The target is a PemK-like protein from Cyanobacteriota.

Target sequence: MTTILPGEFWVAELPFTSGKISKKRPVLVLWLDGQDVVVAAVTSAKPRSRMDIELEDWAASGLRVASTVRLSRLDCLETSLLLGKIGQISPSDAETVKEIWDLEIKPQF

Starting nanobody, numbered sequentially along the chain: DVQLQESGGGLVQAGGSLRLSCAASGSIDGLLHVGWWRQAPGKEREFVARIDWDGIIELADSVKGRFTISIDSAENTLALQMNRLKPEDTAVYYCFAWNGDDYWGQGTQVTVSS

Here is the predicted structure of the unmutated complex.
């Protein structure tokens, strides 16, 4: 059984999407809380908002296409829904994610 | 474990068409991205087309407007429709899939004669 760590990319099964059974997609692990994990969605689309981070080092991180982390698309999943490790975010991409998080990810009230 | 098997290759005259197919042993809908790569003699394997987990299709510039990639979920196959073929399209075409692990087919030869 592989340990899940913050900053890792994993294949996740998302049973919530559109009311369908599930869809598999890459996610970035942000933090763990017991048997839960908070993740950000990973898309192959170009950034569409200021909360999207285009990864510079996606290939070294184990992804197979140029990929974007969407901080506007967070989920909390049971850790059992993380099916396999893809890789790990690079230090420079991690810095970018943290900077955008600190600047943009807050309640607007 | 996923096994991929290509078919549909062959010899065709320039300007002609071929349709490649790739059968998967597991559910193709469970793969995060699927696609086609090709390798001409003496050259590195190069990207041709892909469909990813978001349904986004990407084609290499050299094949845009001529090639179409699609998934037939009922047949559990990935297809590449190749139209207006050119001699420079001559290559071994490989089916590729990724679900966190890489899977490659053994390839099918496409030869375009002038």
């Amino acid at each position: 059984m592989t340990t899940i760590l913050p900053g890792e990319f994993w294949v996740a099964e998302l049973p919530f999407t559109s009311g369908k059974i599930s869809k598999k997609r890459p996610v970035l692990v942000l933090w763990l809380d017991g048997q839960d994990v908070v993740v950000a969605a990973v898309t192959s689309a170009k950034p569409r908002s200021r909360m999207d981070i285009e990864l510079e080092d996606w290939a070294a991180s184990g992804l197979r296409v140029a990929s974007t982390v969407r901080l506007s698309r967070l989920d909390c999943l049971e850790t059992s829904l993380l099916l396999g490790k893809i890789g790990q975010i690079s230090p420079s991409d991690a810095e970018t994610v943290k900077e955008i998080w600190d600047l943009e990810i807050k309640p607007q009230f | 474990d996923v096994q991929l098997q290509e078919s549909g290759g062959g010899l065709v005259q320039a300007g002609g068409s071929l349709r490649l197919s790739c059968a998967a042993s597991g559910s193709i809908d469970g793969l995060l991205h699927v696609g086609w790569w090709r390798q001409a003699p003496g050259k590195e394997r190069e990207f041709v087309a892909r469909i990813d987990w978001d349904g986004i299709i990407e084609l290499a510039d050299s094949v845009k407007g001529r090639f179409t990639i699609s998934i037939d979920s009922a047949e559990n196959t990935l297809a590449l429709q190749m139209n207006r073929l050119k001699p420079e399209d001559t290559a071994v075409y490989y089916c590729f899939a990724w679900n966190g692990d890489d899977y490659w087919g053994q390839g099918t030869q496409v030869t375009v004669s002038s």

Every structure here is computed, and every effect on binding is judged from those models rather than measured.

## Design 1

Would ordering p.Asp54Asn give me a better binder than I have now?

Prediction: No, a much worse binder. In CDR2, the binder's Asp54 forms a salt bridge with target Arg25 and a hydrogen bond to target Thr43. With asparagine, the complex cannot be modelled reliably. The two side chains are similar in shape, so the missing negative charge is the likely cause.

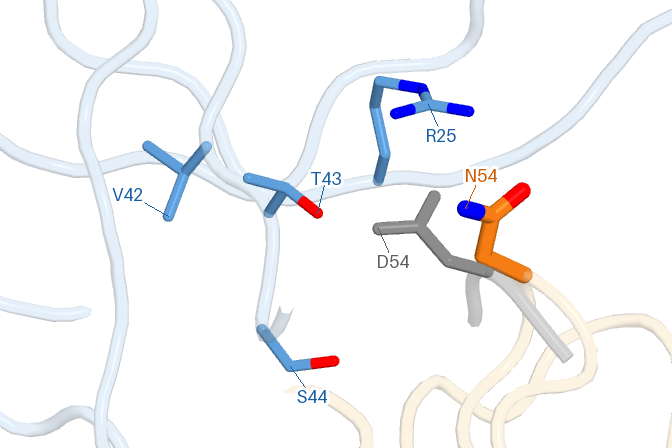
The p.Asp54Asn variant laid onto the earlier pose near target Arg25 and Thr43, with the old side chain gray, the new one orange and target residues blue. In every panel, a dashed line is a polar contact in that particular model; the description keeps to bonds found in a majority of the models.

## Design 2

Is p.Leu32Thr together with p.Asp54Met harmful or helpful?

Prediction: Very harmful, apparently. The binder's Leu32, in CDR1, rests against target Val11, Lys24 and Pro26. Threonine offers less nonpolar surface there, while methionine cannot replace the salt bridge to target Arg25. The binder's position becomes uncertain, and either swap could be responsible.

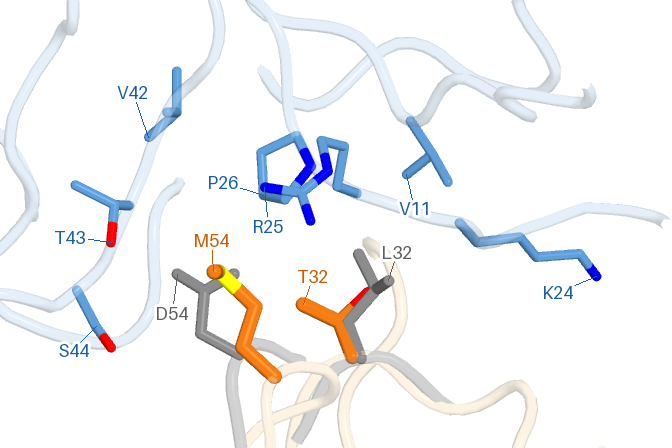
The p.Leu32Thr and p.Asp54Met variant laid onto the earlier pose, with target Val11, Lys24, Arg25, Pro26 and Thr43.

## Design 3

Is p.Asp52Ile likely to strengthen binding?

Prediction: No, it probably weakens it greatly. The binder's Asp52, in CDR2, hydrogen-bonds to target Ser44. Isoleucine's side chain cannot do that, and no dependable binding arrangement emerges, suggesting that this spot needs a polar partner.

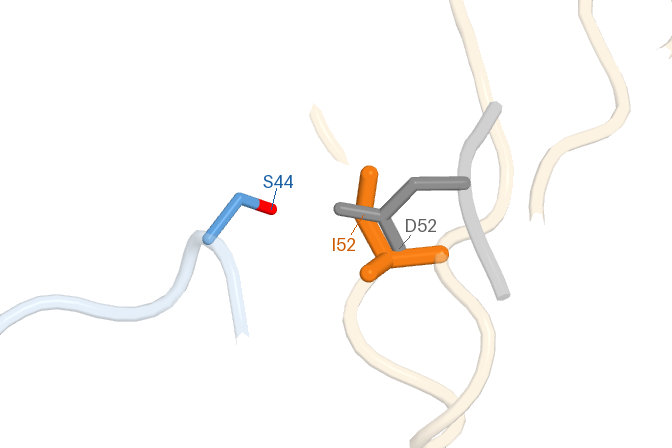
The p.Asp52Ile swap beside target Ser44.

## Design 4

What's the binding verdict on p.Leu32Tyr?

Prediction: Unfavorable, with much weaker binding. Tyrosine puts a large, rigid ring where the binder's leucine fits against target Val11, Lys24 and Pro26. It may be too bulky for that patch, though the resulting model is too uncertain to show this.

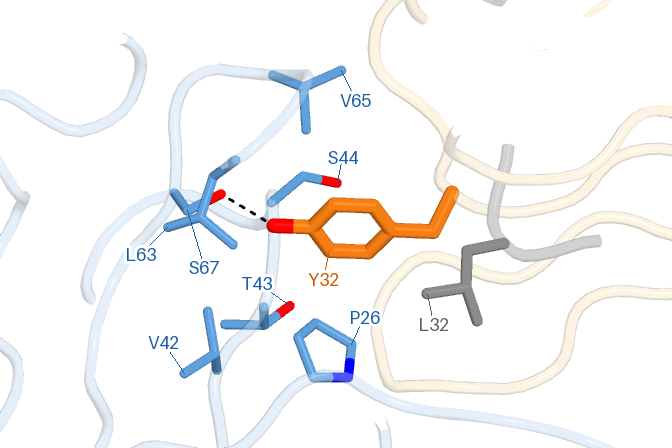
The p.Leu32Tyr swap with target residues including Pro26, Val42, Leu63 and Val65.

## Design 5

Would ordering p.Trp53Arg with p.Asp102Glu give me a better binder?

Prediction: No, a far worse one. The binder's Trp53, in CDR2, lies against target Arg25, Pro26, Val42, Thr43, Ser44 and Val65, and hydrogen-bonds to the Val42 backbone. Its Asp102, in CDR3, forms a salt bridge with target Arg64.

The variant has no convincing placement. Arginine trades a broad ring for a positive charge near target Arg25, whereas glutamate keeps its charge but reaches farther. The first looks more disruptive, but this design cannot separate them.

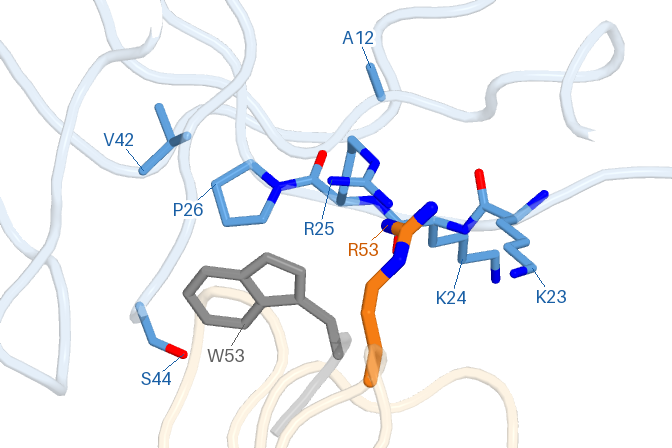
The p.Trp53Arg swap in the variant laid onto the earlier pose, with target Lys24, Arg25, Pro26, Val42 and Ser44.

## Design 6

Is p.Asp102Gly harmful or helpful?

Prediction: Harmful, apparently. Glycine removes the binder side chain that pairs with target Arg64, and the modelled complex becomes doubtful. Losing the salt bridge is a plausible explanation, perhaps compounded by a more flexible CDR3.

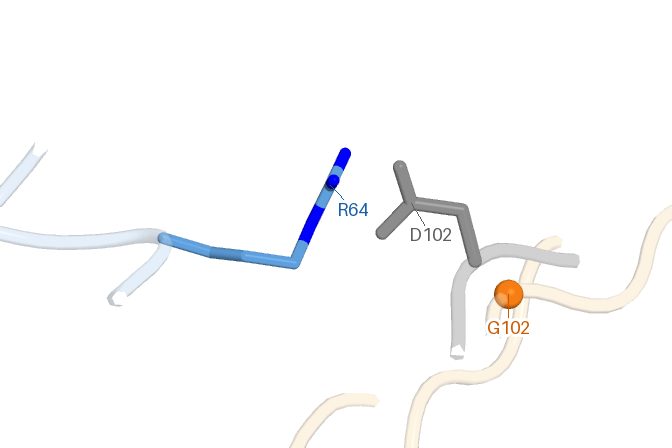
The p.Asp102Gly swap beside target Arg64.

## Design 7

Is p.Trp98Asp likely to strengthen binding?

Prediction: No, it probably weakens it severely. The binder's Trp98, in CDR3, covers target Leu63, Arg64 and Ile86. With aspartate, no trustworthy fit is found. Although an acid might seem to suit Arg64, this patch appears to need a large nonpolar surface.

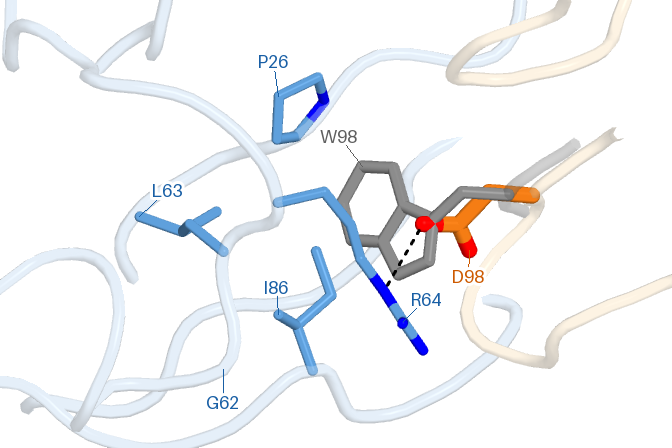
The p.Trp98Asp swap with target Leu63, Arg64 and Ile86.

## Design 8

What's the binding verdict on p.Arg50Lys?

Prediction: Unfavorable, with weaker binding. The binder's Arg50, in CDR2, leans on target Val65. Lysine preserves the charge, yet the docking becomes unreliable. Arginine's reach and flat tip may therefore matter beyond its charge.

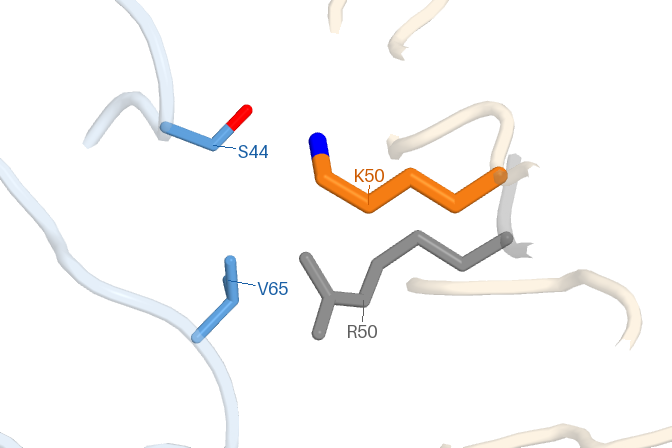
The p.Arg50Lys swap near target Ser44 and Val65.

## Design 9

Would ordering p.His33Arg give me a better binder than I have now?

Prediction: No, a much worse binder. The binder's His33, in CDR1, sits against target Arg64 and Val65. Arginine would bring a long, positive side chain close to another arginine. Repulsion or crowding could explain why the model no longer settles on a binding mode.

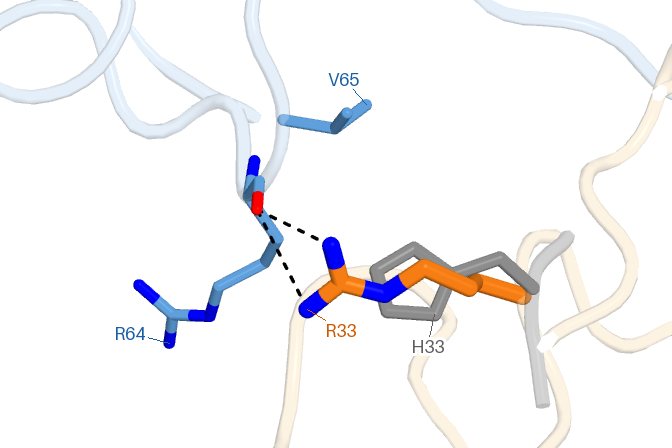
The p.His33Arg swap near target Arg64 and Val65.

## Design 10

Is p.Gly30Ala harmful or helpful?

Prediction: Neither, apparently. The binder's Gly30, in CDR1, only grazes target Lys24, and alanine does the same. The added methyl group seems to find little to do at this edge of the interface. The starting nanobody remains the current lead.

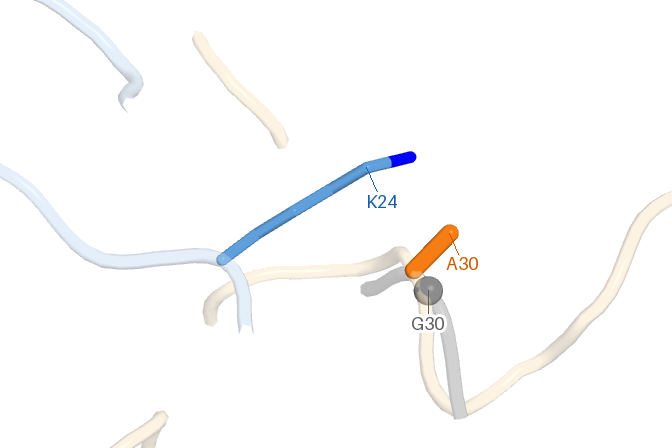
The p.Gly30Ala swap beside target Lys24.

## Design 11

Is p.Trp53Tyr together with p.Asp54Glu likely to strengthen binding?

Prediction: Yes, likely by a large margin. Like tryptophan, the binder's Tyr53 lies against target Arg25, Pro26 and Thr43. It gives up the target's Val42 and Val65, but hydrogen-bonds to the backbone of target Ser44 and, through its own backbone, to target Lys23. The binder's Glu54 keeps the salt bridge to Arg25 and the hydrogen bond to Thr43.

A slimmer ring and a longer acid may seat CDR2 more comfortably, though neither swap can take the credit alone. Both are carried forward in the current lead.

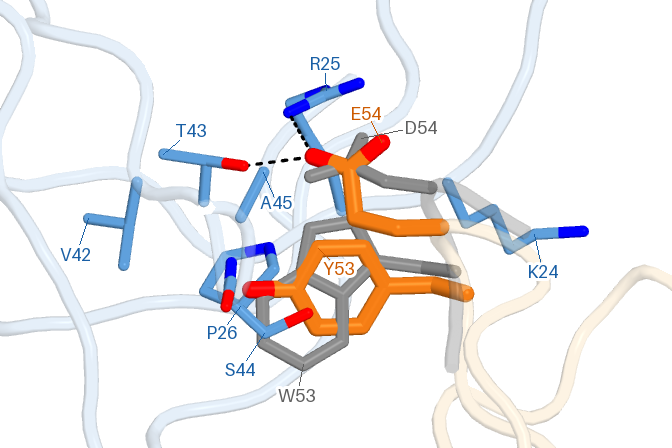
The p.Trp53Tyr and p.Asp54Glu swaps with target Arg25, Pro26, Val42, Thr43 and Ser44.

## Design 12

What's the binding verdict on p.Arg50Val?

Prediction: Unfavorable, with much weaker binding. The short valine loses arginine's contact with target Val65 and finds no lasting replacement. Elsewhere, the binder's Leu32 loses touch with target Arg25, and its Trp98 with target Leu63. Arg50 may thus help position the wider binding surface.

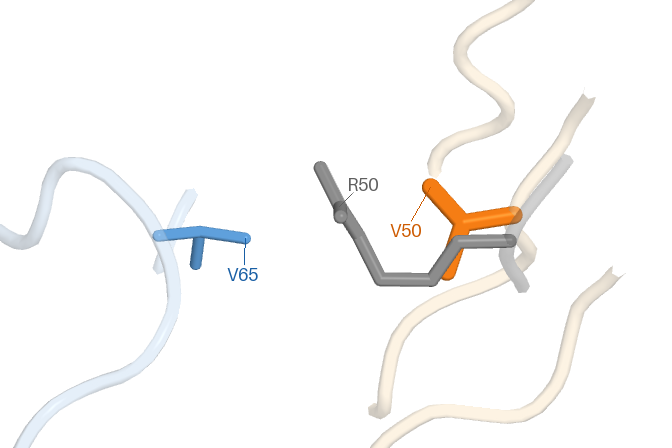
The p.Arg50Val swap near target Val65.

## Design 13

Would ordering p.Gly100Ala give me a better binder than I have now?

Prediction: Yes, a better binder. In CDR3, the binder's Gly100 only brushes target Val11, Lys85 and Ile86, whereas alanine nestles against target Gly84. A glycine on the target plausibly leaves room for a methyl group, and alanine may also steady the loop. The swap joins the current lead.

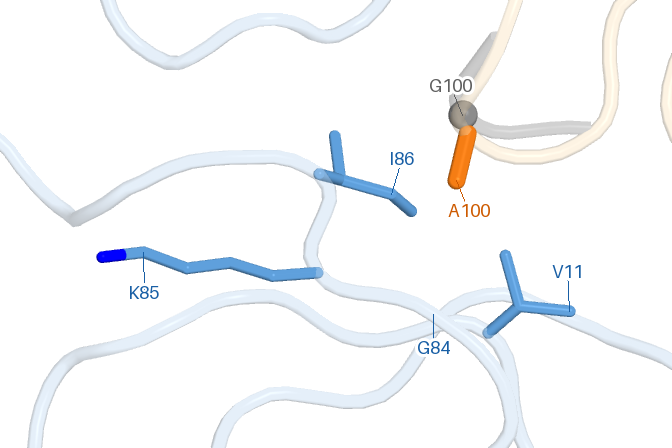
The p.Gly100Ala swap with target Val11, Gly84, Lys85 and Ile86.

## Design 14

Is p.His33Val harmful or helpful?

Prediction: Helpful, apparently. The binder's histidine presses against target Arg64 and Val65, while valine makes only light contact with Val65. The contacts alone do not explain the gain. Possibly a nonpolar side chain is easier to accommodate here than a polar ring. Val33 is kept in the current lead.

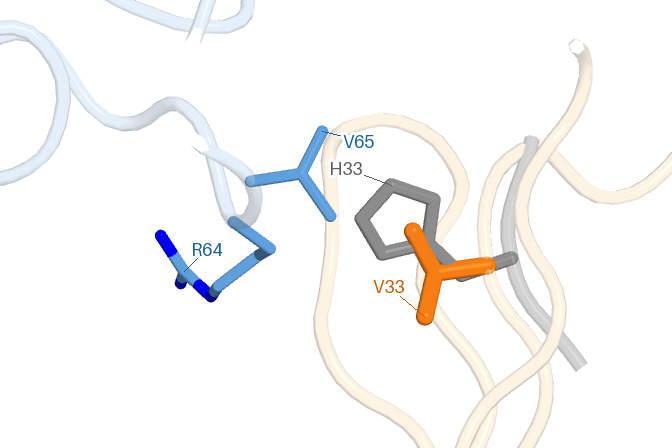
The p.His33Val swap near target Arg64 and Val65.

## Design 15

Is p.Val33Ala likely to strengthen binding?

Prediction: No, probably neutral. Alanine gives up valine's faint contact with target Val65. The binder's Asp102 gains packing against target Arg64, while its Leu32 loses contact with target Lys24. Direct contact from position 33 seems dispensable, and the current lead keeps valine.

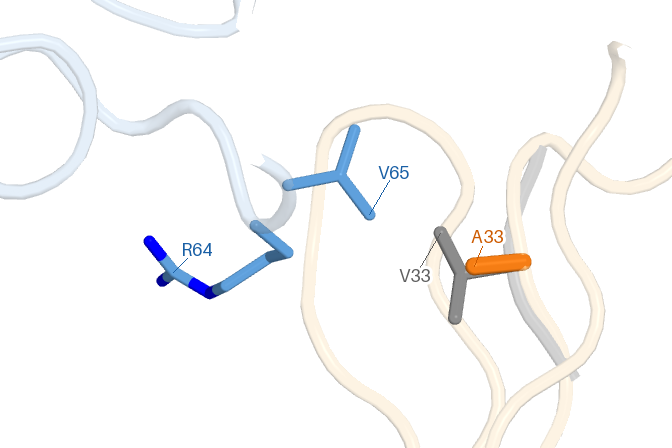
The p.Val33Ala swap near target Arg64 and Val65.

## Design 16

What's the binding verdict on p.Glu54Ala?

Prediction: Unfavorable, with weaker binding. In the current lead, Glu54 pairs with target Arg25, hydrogen-bonds to Thr43 and rests against Ser44. Alanine merely skims the target's Thr43, Ser44 and Ala45.

The binder's Tyr53 now lies against target Ser44 and trades its hydrogen bond to that residue's backbone for one to target Ser67. The binder's Ala100 also loses target Gly84. The new contacts seem not to make up for the missing acid.

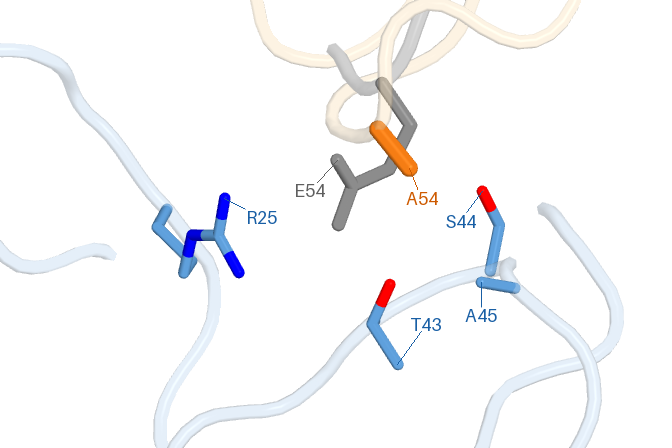
The p.Glu54Ala swap with target Arg25, Thr43, Ser44 and Ala45.

## Design 17

Would ordering p.Asp52Phe give me a better binder than I have now?

Prediction: No, a far worse binder. Phenylalanine cannot keep the hydrogen bond to target Ser44, and the binder's placement becomes unclear. As with isoleucine, a larger nonpolar side chain appears to be a poor substitute for the small polar one.

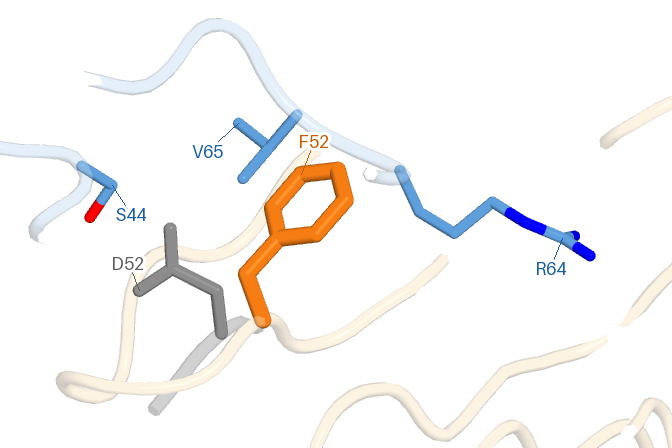
The p.Asp52Phe swap with target Ser44, Arg64 and Val65.

## Design 18

Is p.Val33Leu harmful or helpful?

Prediction: Neither, apparently. Leucine reaches both target Arg64 and Val65, as histidine did, where valine just grazes Val65. Since alanine, valine and leucine fare alike, nonpolar character probably matters more here than the amount of contact. Valine stays.

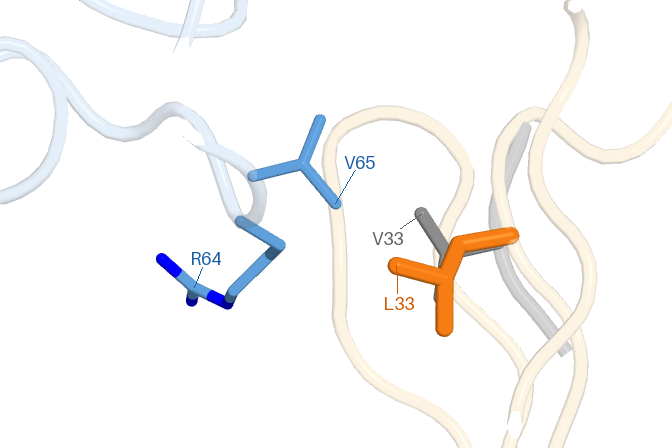
The p.Val33Leu swap near target Arg64 and Val65.

## Design 19

Is p.Asp102Phe likely to strengthen binding?

Prediction: No, it probably weakens it. The binder's phenylalanine lies against target Arg64 but cannot form aspartate's salt bridge. Together with the glycine result, this suggests that the opposite charge is what counts.

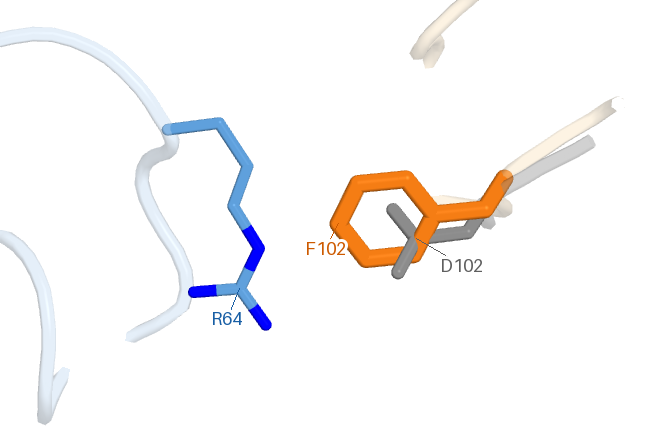
The p.Asp102Phe swap beside target Arg64.

## The resulting nanobody

The best design overall is design 14, carrying p.His33Val, p.Trp53Tyr, p.Asp54Glu and p.Gly100Ala. It is predicted to bind far better than the starting nanobody, and its interface is modelled with confidence.

Final sequence: DVQLQESGGGLVQAGGSLRLSCAASGSIDGLLVVGWWRQAPGKEREFVARIDYEGIIELADSVKGRFTISIDSAENTLALQMNRLKPEDTAVYYCFAWNADDYWGQGTQVTVSS

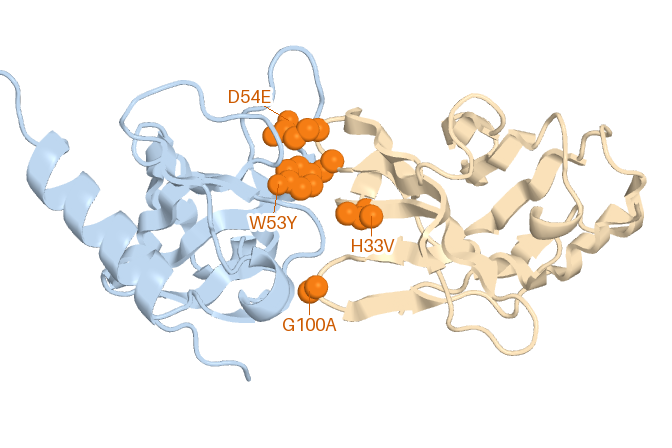
The final complex, with the target pale blue, the binder pale orange and the side chains that differ from the start as orange spheres.

## What this target wants

The predictions favor an acid facing each of the target's two interface arginines: binder Glu54 for Arg25 and binder Asp102 for Arg64. They also favor Asp52 as a hydrogen-bond partner for target Ser44, and Tyr53, alongside Glu54, against target Arg25, Pro26 and Thr43.

For packing, the models prefer binder Leu32 at target Val11, Lys24 and Pro26, Arg50 at target Val65, Trp98 at target Leu63, Arg64 and Ile86, and Ala100 at target Gly84. Binder position 33 does best with a small or medium nonpolar side chain, while position 30 takes glycine or alanine equally. The binder's Ile56 meets target Ser44 and Ala45 but is untested.

The predictions argue against removing the negative charge at binder positions 54 or 102, placing bulky nonpolar groups at 52, or replacing Arg50, even with lysine. They also disfavor tyrosine at 32, arginine at 33 and aspartate at 98.